The surface covered by the binder lay on the helices of a DUF3347 domain-containing protein from Flavobacterium, and it mixed nonpolar side chains with charged ones. The binder was a nanobody (VHH), numbered here sequentially along its chain, as is the target.

The target sequence was: MKKLLFVFVLSLFCLNAKSQDILDVLTKEVCSCVNEKKEALKSSAAEQMQMQLGLCIVSSYSNHEKEVTAKYGDIMETEGAMEKLGSDVGMKMVGICPDLLMMFADMDAAEAEAEESPVLTMEGKIVEIKSEQFLTVIVKDNSGRNHTLLLLTFFEDSNLLIENKLKKNDKVSVQYWEQEFYDPKAKDFRYYKGIQGIKKI

The starting nanobody was: QVQLQESGGGLVQAGGSLRLSCAVSGIDDDDFMVYWYRQAPGKQRELVAIIIDEHENIYADSAKGRFTISRDNTKNTVYLQMDNLKPEDTAVYYCNARDFLTQYWGQGTQVTVSS

Here is the predicted structure of the unmutated complex.
């Protein structure tokens, strides 16, 4: 009776022992590999970051080639297998190393931000406000040059323009960007200024 | 071609609620993660939340307890429910879809919270 119970208890321990899923193993190794490189990665361009992440995945794969091939097929010969492996590892990082995933997300946001057109600032007096196809503000800057600025997008203080709270001769500080658009009337590309912010000064 | 379209932004009083939508087209499966970011005037774009599926998600500290990310795979749409909104939540909100190393950005939707 006691020997049979002891054997049964040992069998329960063996039945409860589960081999670690290969995807969990790979993701833990990738998390460790990336963590060792994280300070260098923070100063890198996104292309360099993606290359280092890819190298960590390949290194982990090479340690477990048999098990990975069983799950995904031959990574080099199976169409889409490398992309599927990378996607699955990326998704598993949510549970295993979320702080590293968030670091990559922040780096991706910073890169997208850096690719946007710069925001410029001018000060001057309103010469005219026109409401045609777009609401248009003409501002004379401090050097006496006139600038045509368009209300093209919503911003926090856009109600000053939409609700007619600004008038001719008001002194303003305007944040704007310049972008080239095709102008069908001119049959050419021209630069336009879009208002990003405005305040009375 | 992959396209993301945000909607549901607008003007709301402090303490109010908004629900943002990100419609994803051009991806044939559900093996992509969706990220919500926001960018306030003069600040860096910051992560708000990540969703893989209806049960696995991550929130930035500023969003925890007030925002809920969710996903409807039948519509290929991700939602950001924003409750108890504060003036500091005023920003352009962007969705981003990530398919392995490739990512796609939406154009953004403005959220303005008045005091």
């Amino acid at each position: 009776m006691k020997k049979l119970l002891f054997v049964f208890v040992l069998s329960l321990f063996c039945l409860n022992a589960k081999s670690q899923d290969i995807l969990d193993v790979l993701t833990k190794e990738v998390c460790s590999c990336v963590n060792e490189k994280k300070e260098a990665l923070k100063s890198s361009a996104a292309e360099q970051m993606q290359m280092q992440l890819g190298l960590c995945i390949v290194s982990s794969y090479s340690n477990h080639e048999k098990e990975v091939t069983a799950k995904y097929g031959d990574i080099m010969e199976t169409e889409g297998a490398m992309e599927k492996l990378g996607s699955d590892v990326g998704m598993k990082m949510v549970g295993i190393c979320p702080d590293l995933l968030m670091m990559f997300a922040d780096m991706d946001a910073a890169e997208a931000e850096a690719e946007e057109s710069p925001v410029l600032t001018m000060e001057g007096k309103i010469v005219e406000i026109k409401s045609e196809q777009f609401l248009t503000v003409i501002v004379k800057d401090n050097s006496g040059r006139n600038h045509t600025l368009l209300l093209l997008t919503f911003f926090e203080d856009s109600n000053l323009l939409i609700e007619n709270k600004l008038k001719k001769n008001d002194k303003v500080s305007v944040q704007y960007w310049e972008q080239e658009f095709y102008d069908p009337k001119a049959k050419d590309f021209r630069y336009y200024k879009g208002i990003q912010g405005i305040k009375k000064i | 071609q992959v396209q993301l379209q945000e909607s549901g932004g607008g003007l709301v009083q402090a303490g109010g609620s908004l629900r943002l939508s990100c419609a994803v087209s051009g991806i044939d499966d559900d093996d992509f993660m969706v990220y919500w970011y926001r960018q306030a005037p003069g600040k860096q774009r910051e992560l708000v939340a990540i969703i893989i599926d209806e049960h696995e998600n991550i929130y930035a500290d500023s969003a925890k307890g007030r925002f809920t990310i969710s996903r409807d795979n039948t519509k290929n749409t991700v939602y950001l429910q924003m409750d108890n909104l504060k003036p500091e939540d005023t920003a352009v909100y962007y969705c981003n879809a990530r398919d392995f190393l490739t990512q796609y950005w939406g154009q953004g939707t403005q959220v303005t919270v008045s005091s």

All structures and effects on binding were computed, and none was measured. Each candidate carried one or more swaps and was compared with the reference, the best design up to that point. The first reference was the starting nanobody, which the model could not place reliably on the target.

With Met33Asp in CDR1, the complex was predicted to be less stable. The swap replaced a flexible nonpolar side chain with a short acid, but neither design had a dependable pose, so contacts could not explain the loss.

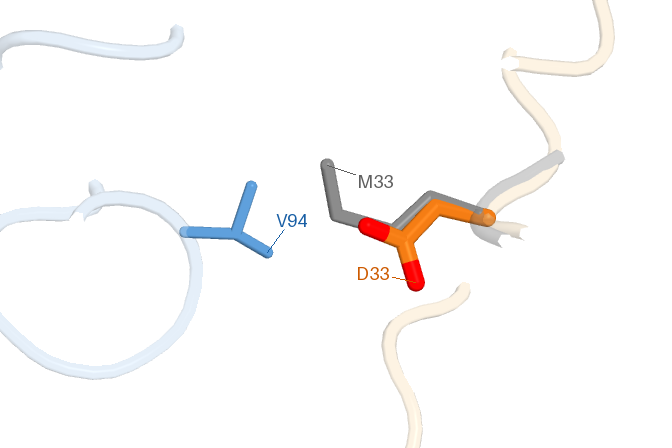
Met33Asp near target Val94, with the old binder laid onto the new pose, the old side chain in gray, the new one in orange and target residues in blue. In every panel, a dashed line is a polar contact in that particular model; the text goes by what most predictions agree on, which may be fewer bonds.

The Asp31Ser + Tyr35Val + Ile58Leu candidate, also built from the start, was the weaker predicted binder. It removed a charge and an aromatic ring from CDR1 and reshaped a CDR2 side chain. The pose remained uncertain, and no single swap could be blamed.

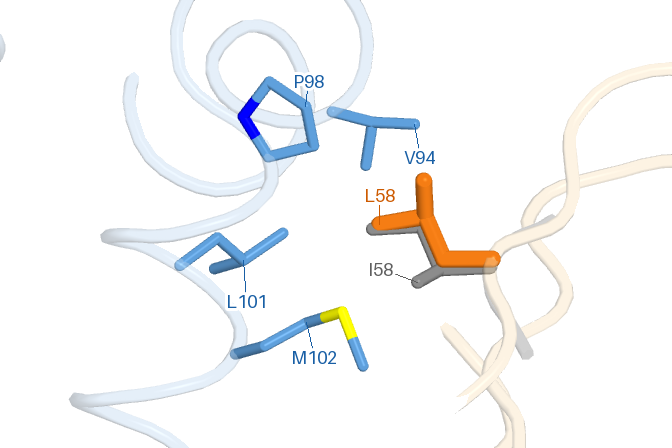
Ile58Leu with target Val94, Pro98, Leu101 and Met102.

Leu101Gln, in CDR3, was expected to weaken binding. A polar amide took the place of a hydrocarbon side chain, again without a reliable pose to interpret.

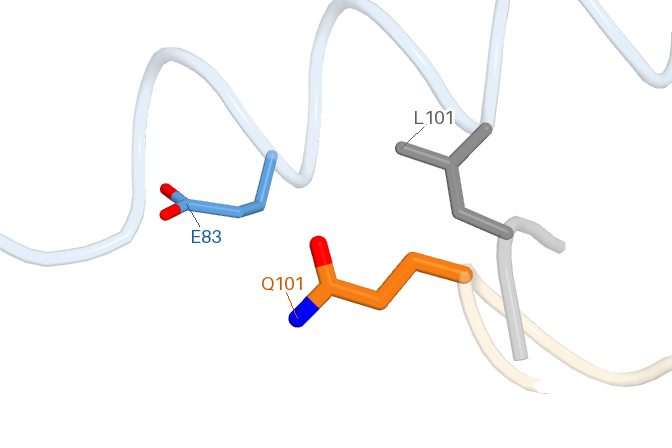
Leu101Gln near target Glu83, with the old binder laid onto the new pose.

With Phe100Tyr at the neighboring CDR3 position, the modelled complex was less stable. The swap added only a hydroxyl, and the unsettled pose left its cost unexplained.

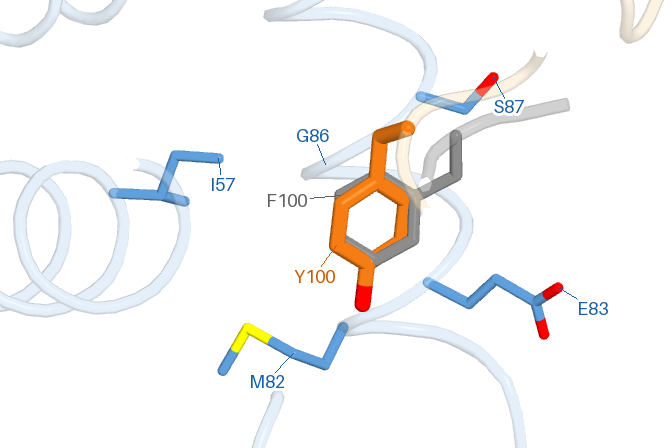
Phe100Tyr with target Ile57, Met82, Glu83, Gly86 and Ser87.

The Leu101Phe candidate was the stronger predicted binder and became the reference. A defined pose emerged, with the new ring against target Gly54, Ile57, Met82 and Gly86. Glycines leave shallow hollows on a helix, and a broad nonpolar ring probably covered these better than leucine or glutamine could.

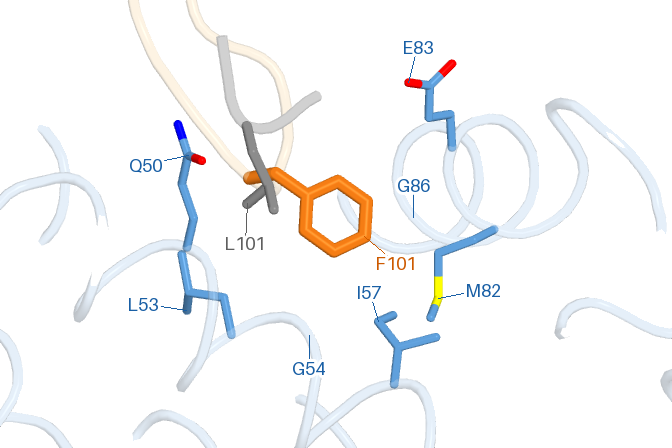
Leu101Phe with target residues including Gly54, Ile57, Met82 and Gly86.

Ile52Phe, in CDR2, was expected to weaken binding greatly. The isoleucine had rested on target Met91 and Val94, whereas the candidate could no longer be placed with confidence. The ring was probably too bulky for that space.

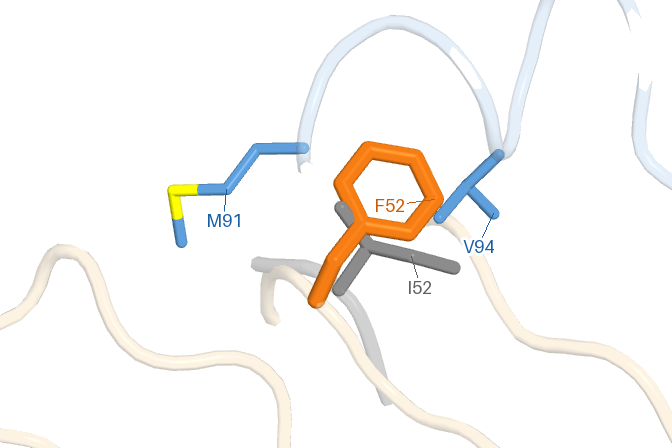
Ile52Phe with target Met91 and Val94.

With Gln103Lys in CDR3, the complex was predicted to be about as stable as before, and the swap was not retained. The glutamine had lain against target Asp108 and hydrogen-bonded to Glu111, while the lysine formed salt bridges with both. Binder Arg98 also gained packing on target Asp108, and binder Asp99 on target Ser87. Exposed salt bridges often barely repay the cost of displacing water, which may explain the even result.

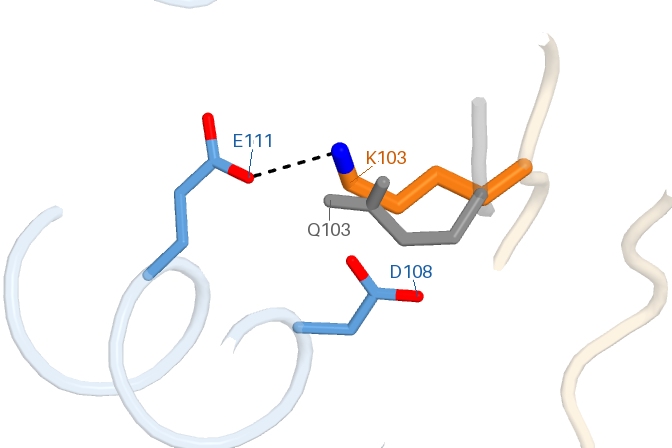
Gln103Lys with target Asp108 and Glu111.

The Ile52Phe + Ile58Leu candidate was a weaker predicted binder than the reference. Binder Ile52 had packed against target Met91 and Val94, and binder Ile58 had only grazed target Leu101. The pose again became unreliable. The drop was smaller than with Ile52Phe alone, but contacts could not show why.

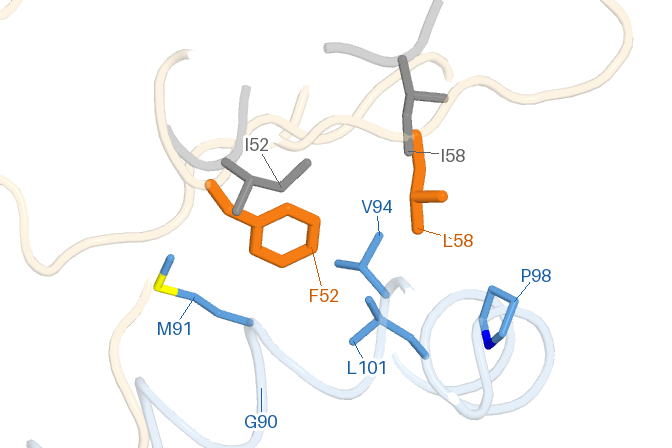
Ile52Phe + Ile58Leu with target Gly90, Met91, Val94, Pro98 and Leu101.

Ile52Phe + Phe100Gly was expected to weaken binding greatly. Binder Phe100 had reached target Val30, Val34, Leu53, Ile57, Gly86, Met93 and Phe104, a largely nonpolar pocket that glycine could not fill. No trustworthy pose remained, but Ile52Phe had done as much alone, so the cost of the glycine could not be separated.

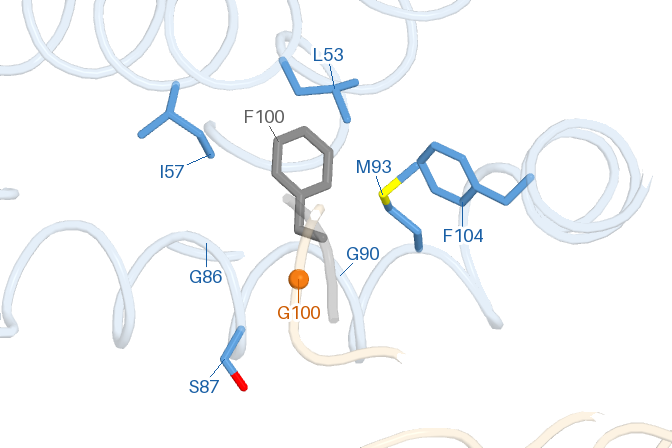
Phe100Gly, laid onto the earlier pose, with target residues including Leu53, Ile57, Met93 and Phe104.

With Asp31Asn + Ile52Thr + Phe101Tyr, the modelled complex was less stable, and its pose was uncertain. Binder Asp31 had formed a salt bridge with target Lys84 and hydrogen bonds with Ser87. The candidate removed that charge while adding hydroxyls at two nonpolar contacts, and any of these changes could have contributed.

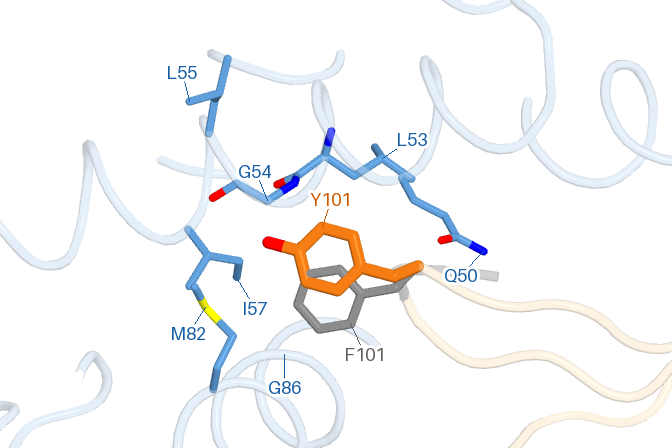
Phe101Tyr, laid onto the earlier pose, with target residues including Gly54, Ile57, Met82 and Gly86.

The Asp31Gln + Tyr35Arg + Phe100Val candidate was the weaker predicted binder. Binder Gln31 lost the bridge to target Lys84 and only brushed Ser87, and position 35 traded packing on target Ala105 for a salt bridge with Asp108. Binder Val100 reached only target Gly86 and Ser87, while binder Phe101 left target Gly54, Ile57 and Met82 for Glu83. The lost contacts apparently outweighed the gains, which included binder Arg45 against target Glu113.

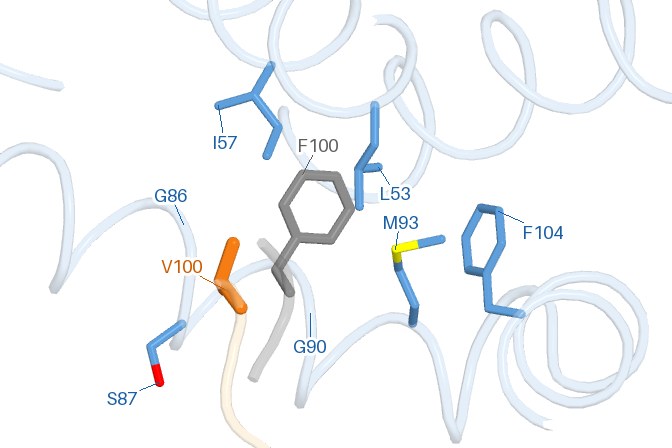
Phe100Val with target residues including Leu53, Ile57, Gly86, Ser87 and Phe104.

Arg98Lys + Asp99Lys, in CDR3, was expected to improve binding, and this candidate became the reference. Binder Lys98 kept the arginine's salt bridge with target Asp108 but gave up Phe104. Binder Lys99 only skimmed target Ser87, where the aspartate had made no lasting contact. A backbone hydrogen bond to target Ser87 passed from binder Asp31 to Phe100, which lost target Val30 and Met93, and binder Ile58 gained target Pro98. A more positive loop may have suited this acidic target, although neither swap was tested alone.

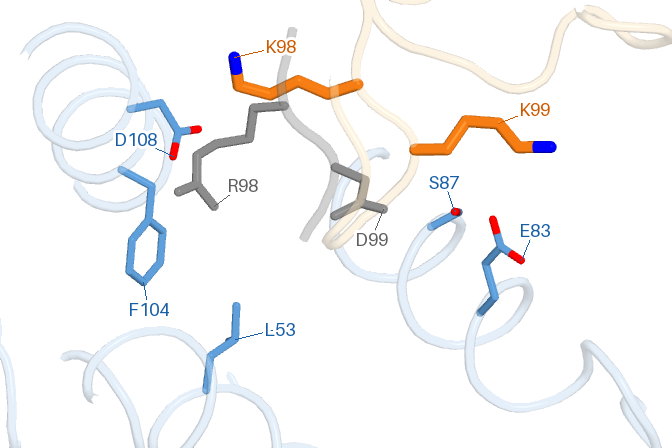
Arg98Lys + Asp99Lys with target Leu53, Glu83, Ser87, Phe104 and Asp108.

With Asp31Gln + Phe100Leu + Thr102Tyr, the complex was predicted to be less stable. Binder Gln31 made a backbone hydrogen bond to target Ser87 but lacked the bridge to Lys84. Binder Leu100 packed on target Leu53, Ile57 and Gly86, losing its own bond to Ser87, and binder Phe101 lost target Leu53. In CDR3, Tyr102 hydrogen-bonded to target Glu83, where threonine had had no steady partner. The new contacts apparently did not make up for those removed.

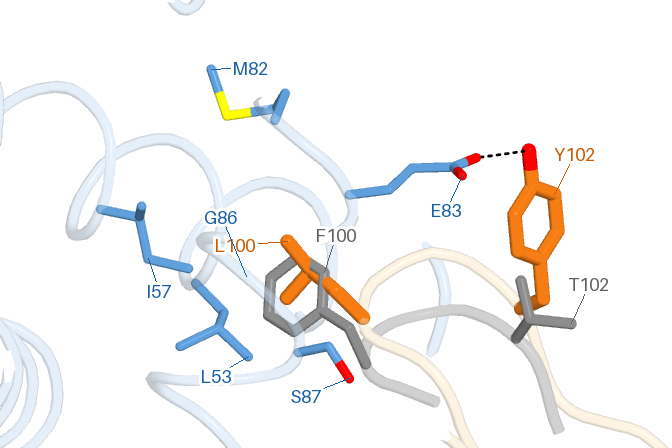
Phe100Leu + Thr102Tyr with target Leu53, Ile57, Met82, Glu83, Gly86 and Ser87.

The Ile52Thr candidate was the stronger predicted binder and became the reference. The threonine stayed on target Val94 but released Met91, which now met binder Asp53 instead of Asp31. Binder Gln103 lost its packing on target Asp108. Together with the phenylalanine results, this suggested that position 52 favored a compact side chain. The earlier loss in a candidate containing Thr52 may therefore have come from its companion swaps or its different background.

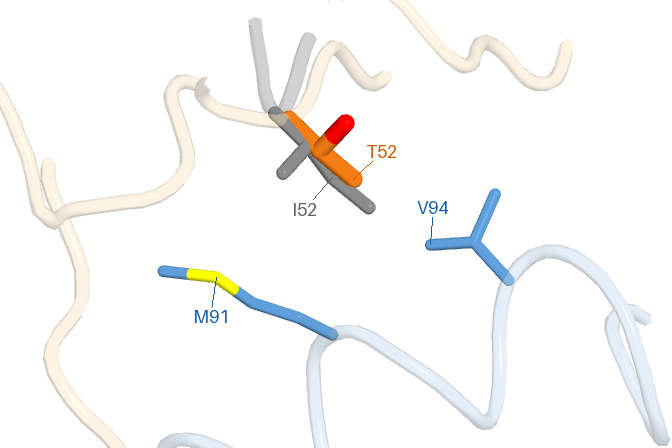
Ile52Thr with target Met91 and Val94.

Ile58Leu + Phe101Trp + Gln103Lys was expected to improve binding, and all three swaps were carried forward. Binder Leu58 kept target Val94 and Pro98 while losing Met102. By this stage binder Phe101 packed only on target Gln50, and the larger tryptophan added Leu53 and Gly54. Binder Lys103 bridged to target Asp108 and Glu111. Wider aromatic coverage was a plausible cause, since Gln103Lys had earlier been neutral, but the credit could not be divided.

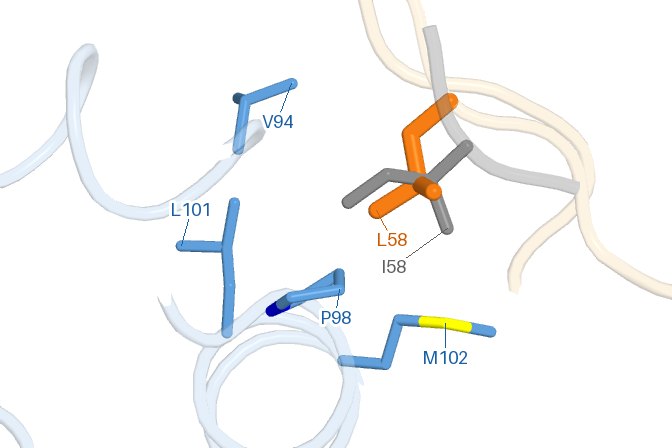
Ile58Leu with target Val94, Pro98, Leu101 and Met102.

With Tyr35Ile + Leu58Glu + Phe100Tyr, the modelled complex was far less stable. Binder Ile35 hardly reached target Ala105, which framework Leu47 also left while gaining a backbone hydrogen bond to target Asp106. Binder Glu58 lost target Val94 and put a charge against nonpolar Pro98 and Met102. Binder Tyr100 lay on target Glu83 and Lys84, giving up Ile57, Gly86 and the bond to Ser87. Nonpolar packing had thus deteriorated at all three sites, which probably explained the large loss.

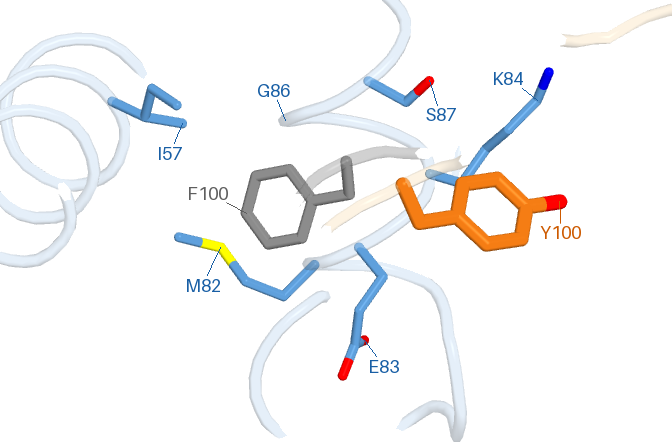
Phe100Tyr with target Ile57, Met82, Glu83, Lys84, Gly86 and Ser87.

The best design overall differed from the start by Ile52Thr + Ile58Leu + Arg98Lys + Asp99Lys + Leu101Trp + Gln103Lys. It was predicted to bind far better, with a confidently modelled interface.

Its sequence was: QVQLQESGGGLVQAGGSLRLSCAVSGIDDDDFMVYWYRQAPGKQRELVAIITDEHENLYADSAKGRFTISRDNTKNTVYLQMDNLKPEDTAVYYCNAKKFWTKYWGQGTQVTVSS

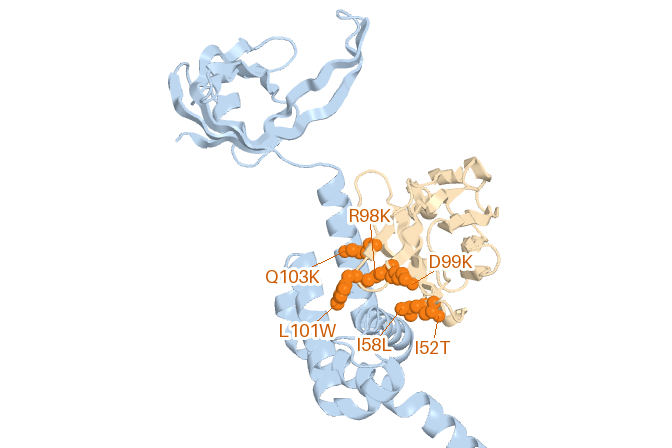
The whole final complex, with the target in pale blue, the binder in pale orange and the side chains that differ from the start as orange spheres.

The predictions favored two aromatic anchors in CDR3: Phe100 against target Ile57, Glu83 and Gly86, and phenylalanine or tryptophan at binder position 101, the latter covering target Gln50, Leu53 and Gly54. In CDR2 they favored a compact Thr52 beside target Met91 and Val94, with an aliphatic residue at 58 over target Val94 and Pro98. The best design also paired opposite charges, setting binder Asp31 against target Lys84 and binder Lys98 and Lys103 against the acidic patch at Asp108 and Glu111, though no single pair was shown to be essential. Binder Met33 covered target Met91, while Tyr35 and framework Tyr37, Gln39, Arg45, Leu47 and Trp105 lined the target from Met102 to Glu116.

Single swaps argued against a bulky ring at binder position 52, an acid at 33, a hydroxyl on the ring at 100 and a polar amide at 101. Removing Asp31 or Tyr35, shrinking Phe100 and placing a charge at 58 also accompanied weaker predicted binding, but only in combination with other swaps.